The target is the immunity protein CdiI-2 from Burkholderia.

Target sequence: MAIDLFCYLSIDRGAAESDLNKIRSNHSELFEGKFLISPVRDADFSLKEIAAEHGLVAESFFLVSLNDKNSADLIPIVSKILVDGFNGGAILILQDNEYRR

Starting nanobody, numbered sequentially rather than by an antibody scheme: EVQLVESGGGVVQPGRSLRLSCAASGFTVSSRAMHWVRQAPGKGLEWIGNIDSGGNTQYNPSLKSLVTISRDDSTNTLYLQMNSLRAEDTAIYYCARGYGSSSFYYLDFIYSWGKGTLVTVSS

Backbone model:
Amino acid sequence: MAIDLFCYLSIDRGAAESDLNKIRSNHSELFEGKFLISPVRDADFSLKEIAAEHGLVAESFFLVSLNDKNSADLIPIVSKILVDGFNGGAILILQDNEYRR
Amino acid sequence: EVQLVESGGGVVQPGRSLRLSCAASGFTVSSRAMHWVRQAPGKGLEWIGNIDSGGNTQYNPSLKSLVTISRDDSTNTLYLQMNSLRAEDTAIYYCARGYGSSSFYYLDFIYSWGKGTLVTVSS
């Protein structure tokens, strides 16, 4: 079972990476084996278009991928941690780039 | 330990076809998006394409007519079929594992790389 959370952010790459590093540290049990987190990247035109369809002007983007198939039940918890963890900006989370969390 | 081992490289004549293999261990190839990337001498990395966990493929538009990516889940092996090879296809070819399971790509979302296999297209 493969599940990706597509995470679009209104804050820039540097600010997003800083907040994401804090989230990883505060929740290491989740992110050391159960979920993989990509580097944060600048949102290109295609990523900005997808986010705009959902009302977000995206500046940055990253993925969270299920790494342990027995941890799929934790996706709502991970989604809430991510929503709550970024300061000063909005986050849009799309499961498999379709389903808003 | 995750390992990716490419094979099948070598010297080939222009116009010929070549199939590269990537044997994976330490994870199941169908659990991730798997990528082929190449680097020509003195050039940057060029993404060739990927295959997602569901078996759907995506290709660099400039290479789409020349390449096919496939996967054999029973042998945990990824393949790259290349046709009508040209001198500009001379490169080190890498297989790679992505952070995500989906078909979209960014090179910064690749985190496990093989050592590569050299393909030289030469008359």

All structures and effects on binding described here are computed predictions, not laboratory measurements.

Introduced into the starting binder, R32H is predicted to be neutral for binding. In CDR1, arginine hydrogen-bonds to the target's N67 and L66 backbone, while histidine only grazes N67, so those bonds seem to add little. The starting sequence remains the working design.

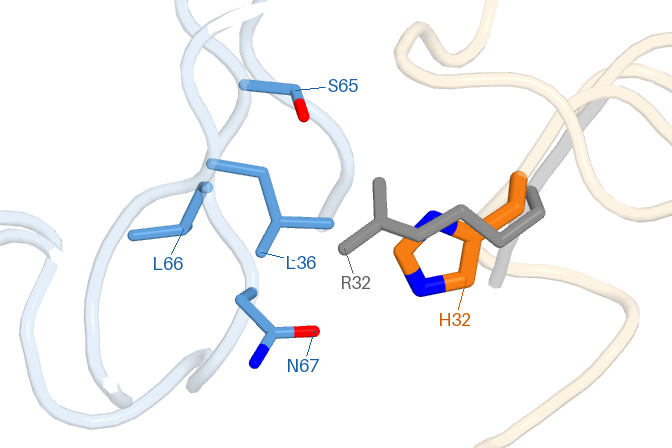
R32H, with the old side chain in gray, the new one in orange and target residues L36, S65, L66 and N67 in blue. Throughout, dashed lines are the polar contacts of just the one model drawn; the text goes by what most predictions agree on, which may be fewer bonds.

If the binder takes on Y99E, its engagement with the target will likely be severely impaired. This CDR3 tyrosine lies against the target's I37, S38 and P39 and makes a backbone hydrogen bond to S65. The mutant cannot be placed reliably, plausibly because a charge suits this largely nonpolar patch poorly. Y99 stays.

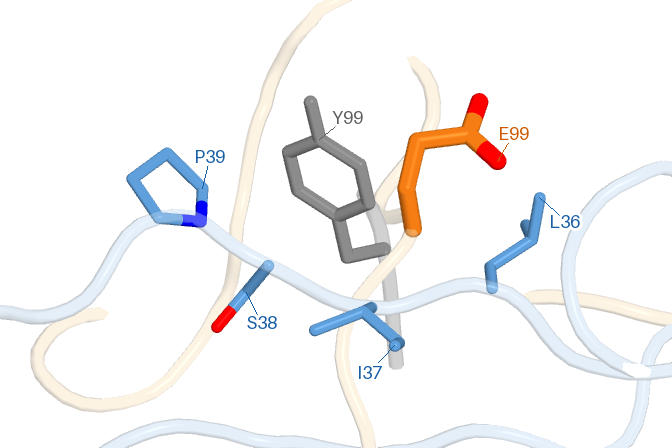
Y99E laid onto the earlier design's pose, with target residues L36, I37, S38 and P39.

Here S31D raises predicted binding. The CDR1 serine only brushes the target's A2, whereas aspartate forms a salt bridge with the target's K69, the likely source of the gain. D31 joins the working design.

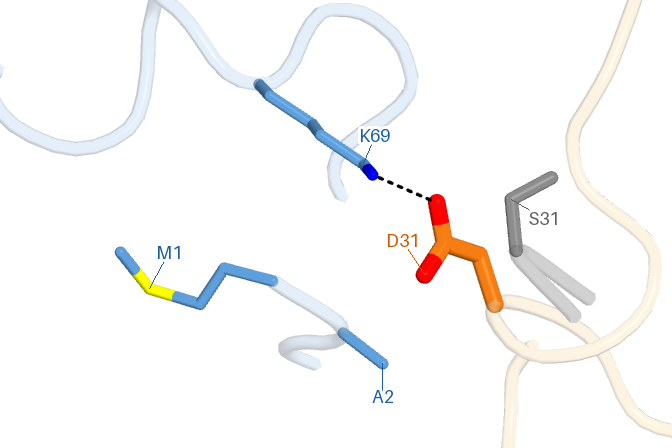
S31D with target residues M1, A2 and K69.

Predicted affinity with S103A is improved. Neither serine nor alanine at this CDR3 position keeps a steady hold on the target, and the binder's R32 loses a hydrogen bond to the target's S65. The contacts do not explain the gain, but A103 is carried forward.

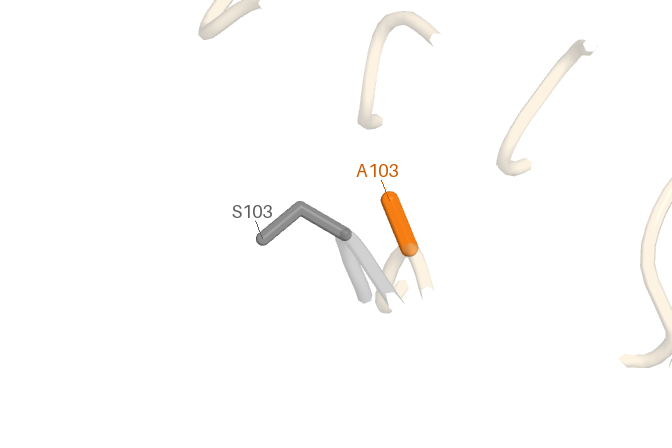
S103A, with no target residue close enough to be drawn.

In the working design, Y99I is expected to be a neutral change. Tyrosine now covers the target's L36 through P39. Isoleucine reaches just L36 and S38, while the binder's R32 regains its bond to the target's S65. A smaller hydrophobic side chain can apparently stand in for the ring, but Y99 is kept.

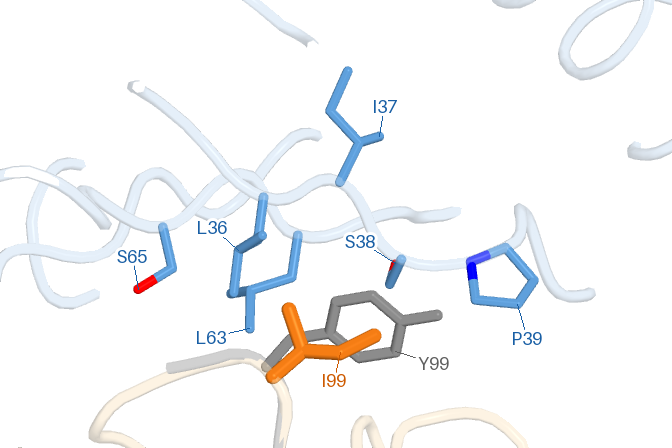
Y99I with target residues L36, I37, S38, P39, L63 and S65.

With D31K, engagement with the target will likely be impaired. The salt bridge to the target's K69 disappears, and lysine merely skims its M1 and A2. As with serine, the missing charge pairing probably matters, and K69 may also repel the new lysine. D31 stays.

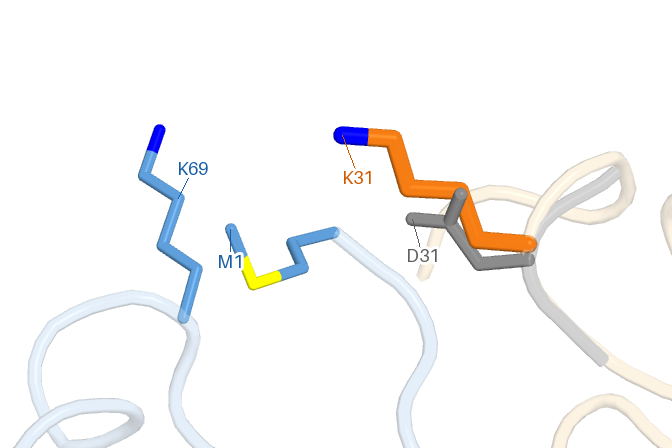
D31K with target residues M1 and K69.

Here F109L lowers modelled binding. The CDR3 phenylalanine rests against the target's S38, P39, R41 and F61, and leucine retains only R41 and F61. Elsewhere, binder F104 trades target L63 for L47, and binder R32 bonds to target S65. The broad ring seems to fill this surface better and is retained.

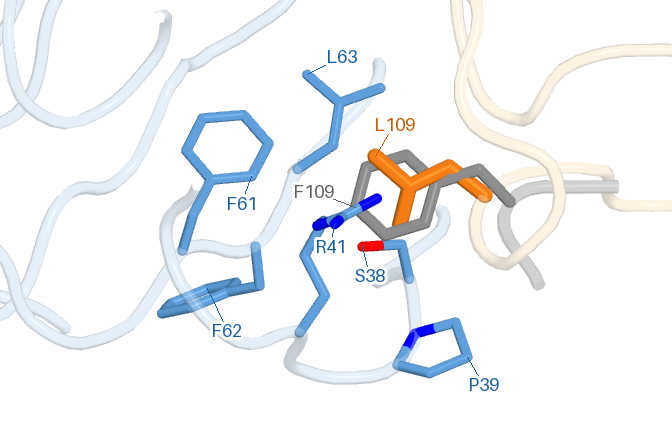
F109L with target residues S38, P39, R41, F61, F62 and L63.

For S101K, computed affinity is improved. The CDR3 serine hydrogen-bonds to the target's D4 through both backbone and side chain. Lysine keeps the backbone bond, lies along the target's A2 and D96, and forms a salt bridge with D96. Its reach and charge appear to outweigh the lost hydroxyl bond, and K101 enters the working design.

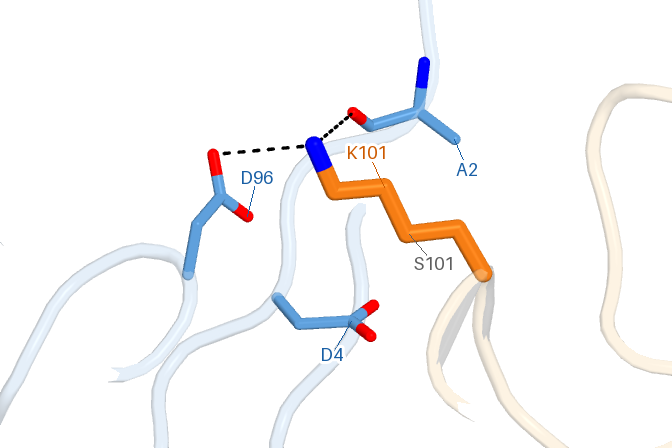
S101K with target residues A2, D4 and D96.

Introduced into this binder, F104I is a major predicted setback. The CDR3 phenylalanine nestles among the target's F6, F61 and L63, while isoleucine meets only F61. Hydrophobicity alone seems insufficient when the side chain cannot span the patch, so F104 stays.

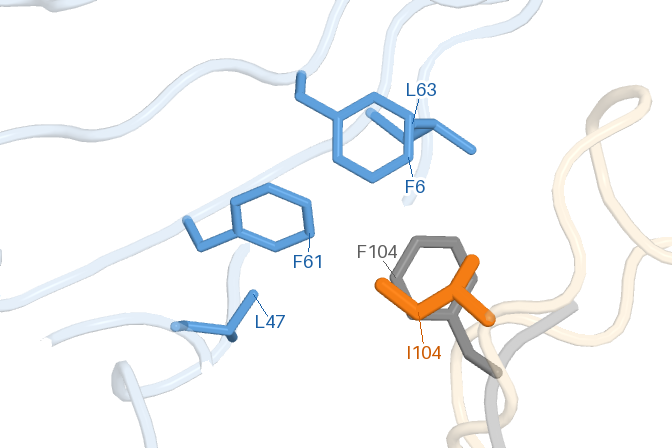
F104I with target residues F6, L47, F61 and L63.

If the binder takes on F104Y, its engagement will likely be greatly weakened. The mutant has no dependable binding position, so its contacts are unknown. Tyrosine adds only a hydroxyl, which suggests that the pocket at the target's F6, F61 and L63 lacks room or a partner for a polar tip. F104 is kept.

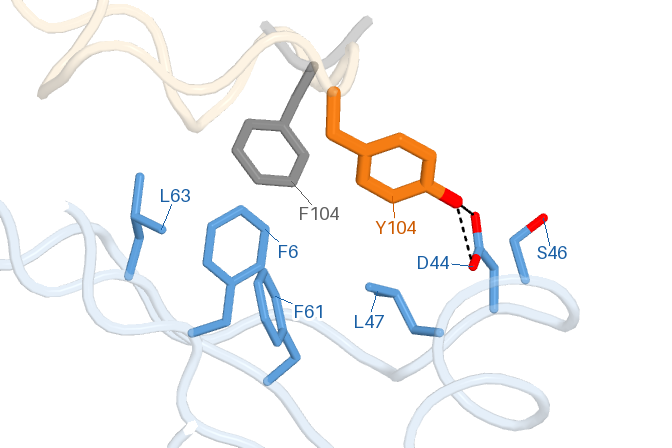
F104Y with target residues F6, D44, S46, L47, F61 and L63.

Here R97L keeps predicted binding steady. At the base of CDR3, arginine makes only glancing contact with the target's L36 and N67, and leucine makes none that lasts. The binder's R32 also loses its bond to the target's L66 backbone. Both arginines look peripheral, and the working design keeps R97.

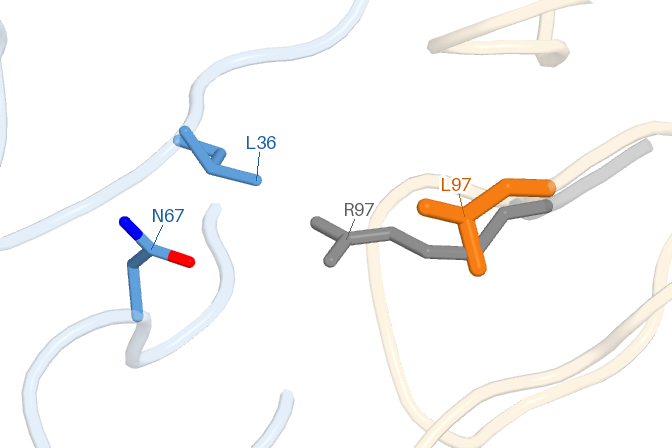
R97L with target residues L36 and N67.

Expected affinity with Y99H is badly compromised. Tyrosine spans the target's L36 through P39, but the histidine mutant cannot be positioned with confidence. Since isoleucine is tolerated and glutamate is not, this site probably needs hydrophobic surface more than a ring as such. Y99 remains.

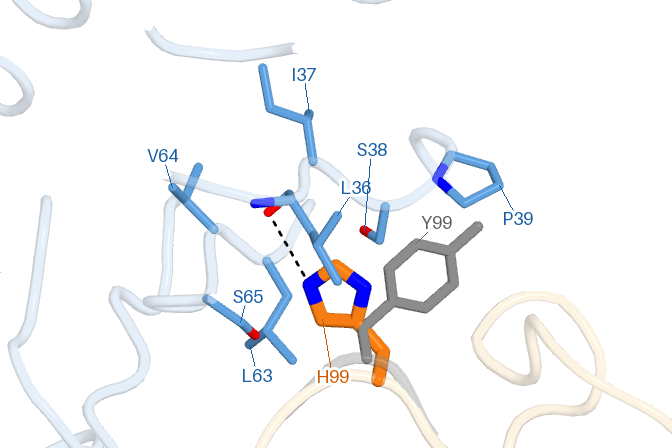
Y99H with target residues L36 to P39 and L63 to S65.

In this binder, S102Q is a predicted setback for binding. Glutamine preserves this CDR3 position's backbone bond to the target's D4 and its contact with F6, but loses serine's side-chain bond to D4. The short hydroxyl seems better placed for that carboxylate than a longer amide, and S102 stays.

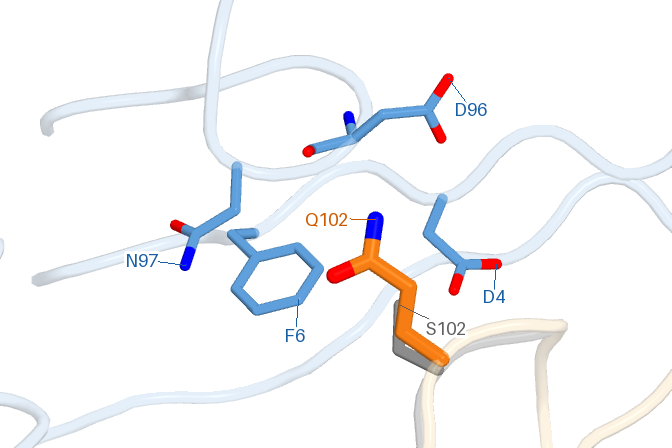
S102Q with target residues D4, F6, D96 and N97.

With G100I, engagement with the target will likely be sharply impaired. The CDR3 glycine lightly touches the target's D4, L63 and S65, and no trustworthy arrangement emerges for the mutant. A bulky side chain may crowd the target or prevent a loop shape that glycine allows. G100 is retained.

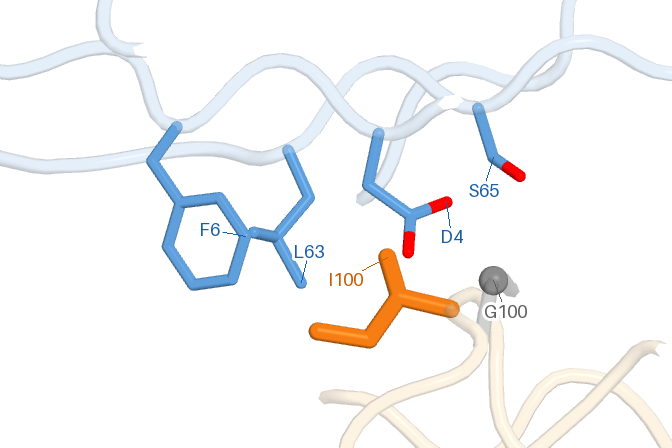
G100I with target residues D4, F6, L63 and S65.

Here D31E leaves computed binding about the same. Glutamate forms the salt bridge to the target's K69 just as aspartate does, so charge appears to matter more than length. The working design keeps D31.

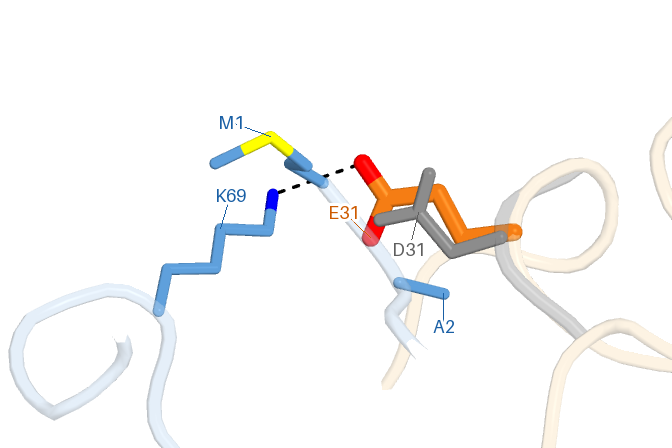
D31E with target residues M1, A2 and K69.

For K101D, predicted affinity is heavily compromised. Aspartate retains the contact with the target's A2 and the backbone bond to D4, but loses both the packing and the salt bridge with D96. It also brings negative charge near these two target aspartates, which probably repel it. K101 stays.

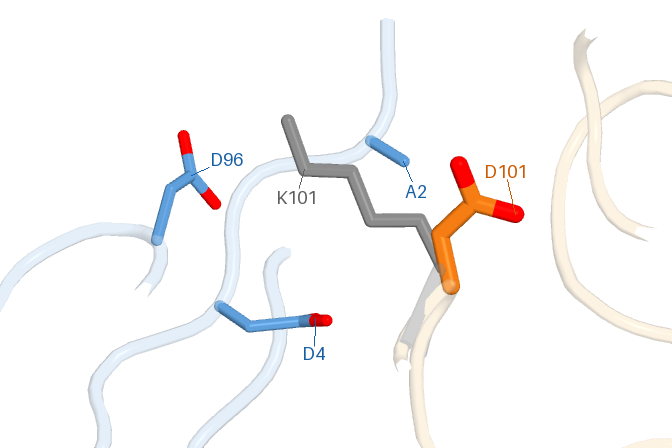
K101D with target residues A2, D4 and D96.

Introduced into the working design, Y106E is a large setback for modelled binding. The CDR3 tyrosine lies across the target's R41, D44 and L47 and hydrogen-bonds to D44, whereas glutamate offers only a salt bridge to R41. Binder F109 also loses target P39, although binder D31 gains contact with target A2 and binder R97 bonds to target N67. The new interactions apparently cannot replace the ring and its hydroxyl, so Y106 is kept.

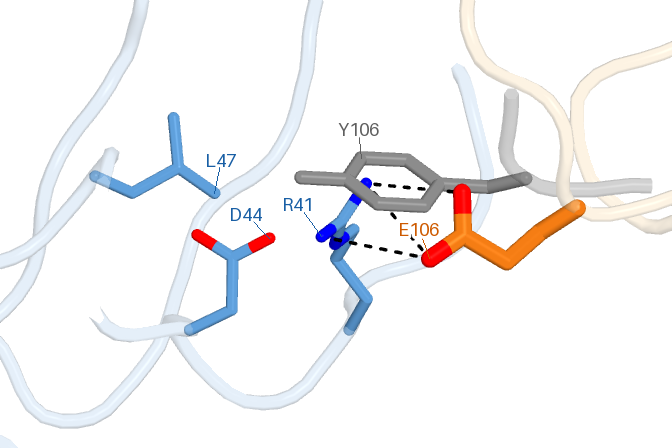
Y106E with target residues R41, D44 and L47.

The best design overall carries S31D, S101K and S103A. It is predicted to bind far better than the start, and its interface is modelled with confidence.

Final sequence: EVQLVESGGGVVQPGRSLRLSCAASGFTVSDRAMHWVRQAPGKGLEWIGNIDSGGNTQYNPSLKSLVTISRDDSTNTLYLQMNSLRAEDTAIYYCARGYGKSAFYYLDFIYSWGKGTLVTVSS

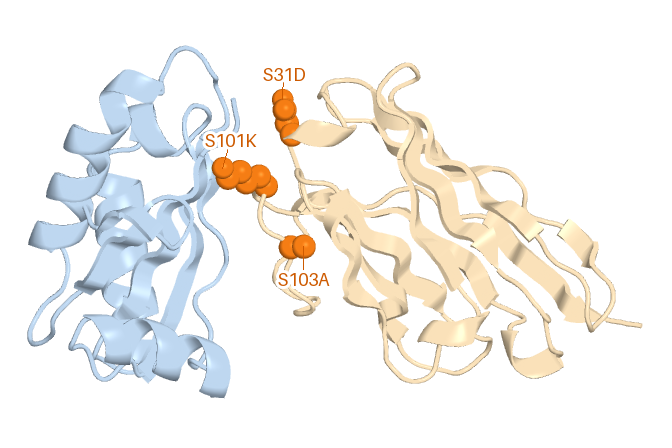
The final complex, with the target in pale blue, the binder in pale orange and the side chains changed by S31D, S101K and S103A as orange spheres.

The predictions favor a binder whose CDR3 carries the interface with large hydrophobic side chains. Phenylalanine suits binder position 104, against the target's F6, F61 and L63, and also 109, against its S38, P39, R41 and F61. Tyrosine at 106 combines packing with a hydrogen bond to the target's D44. Position 99 accepts tyrosine or isoleucine over the target's L36 and S38.

Around this core, they favor complementary charges and small residues: an acid at binder position 31 for the target's K69, lysine at 101 for its D96, serine at 102 for its D4, and glycine at 100. Alanine is preferred to serine at 103 for reasons the contacts leave open, while 32 and 97 each tolerate the one replacement tried.

On the binder, the predictions argue against glutamate or histidine at 99, added bulk at 100 or 102, reversed charges at 31 or 101, a hydroxyl on the ring at 104, and loss of the rings at 104, 106 or 109.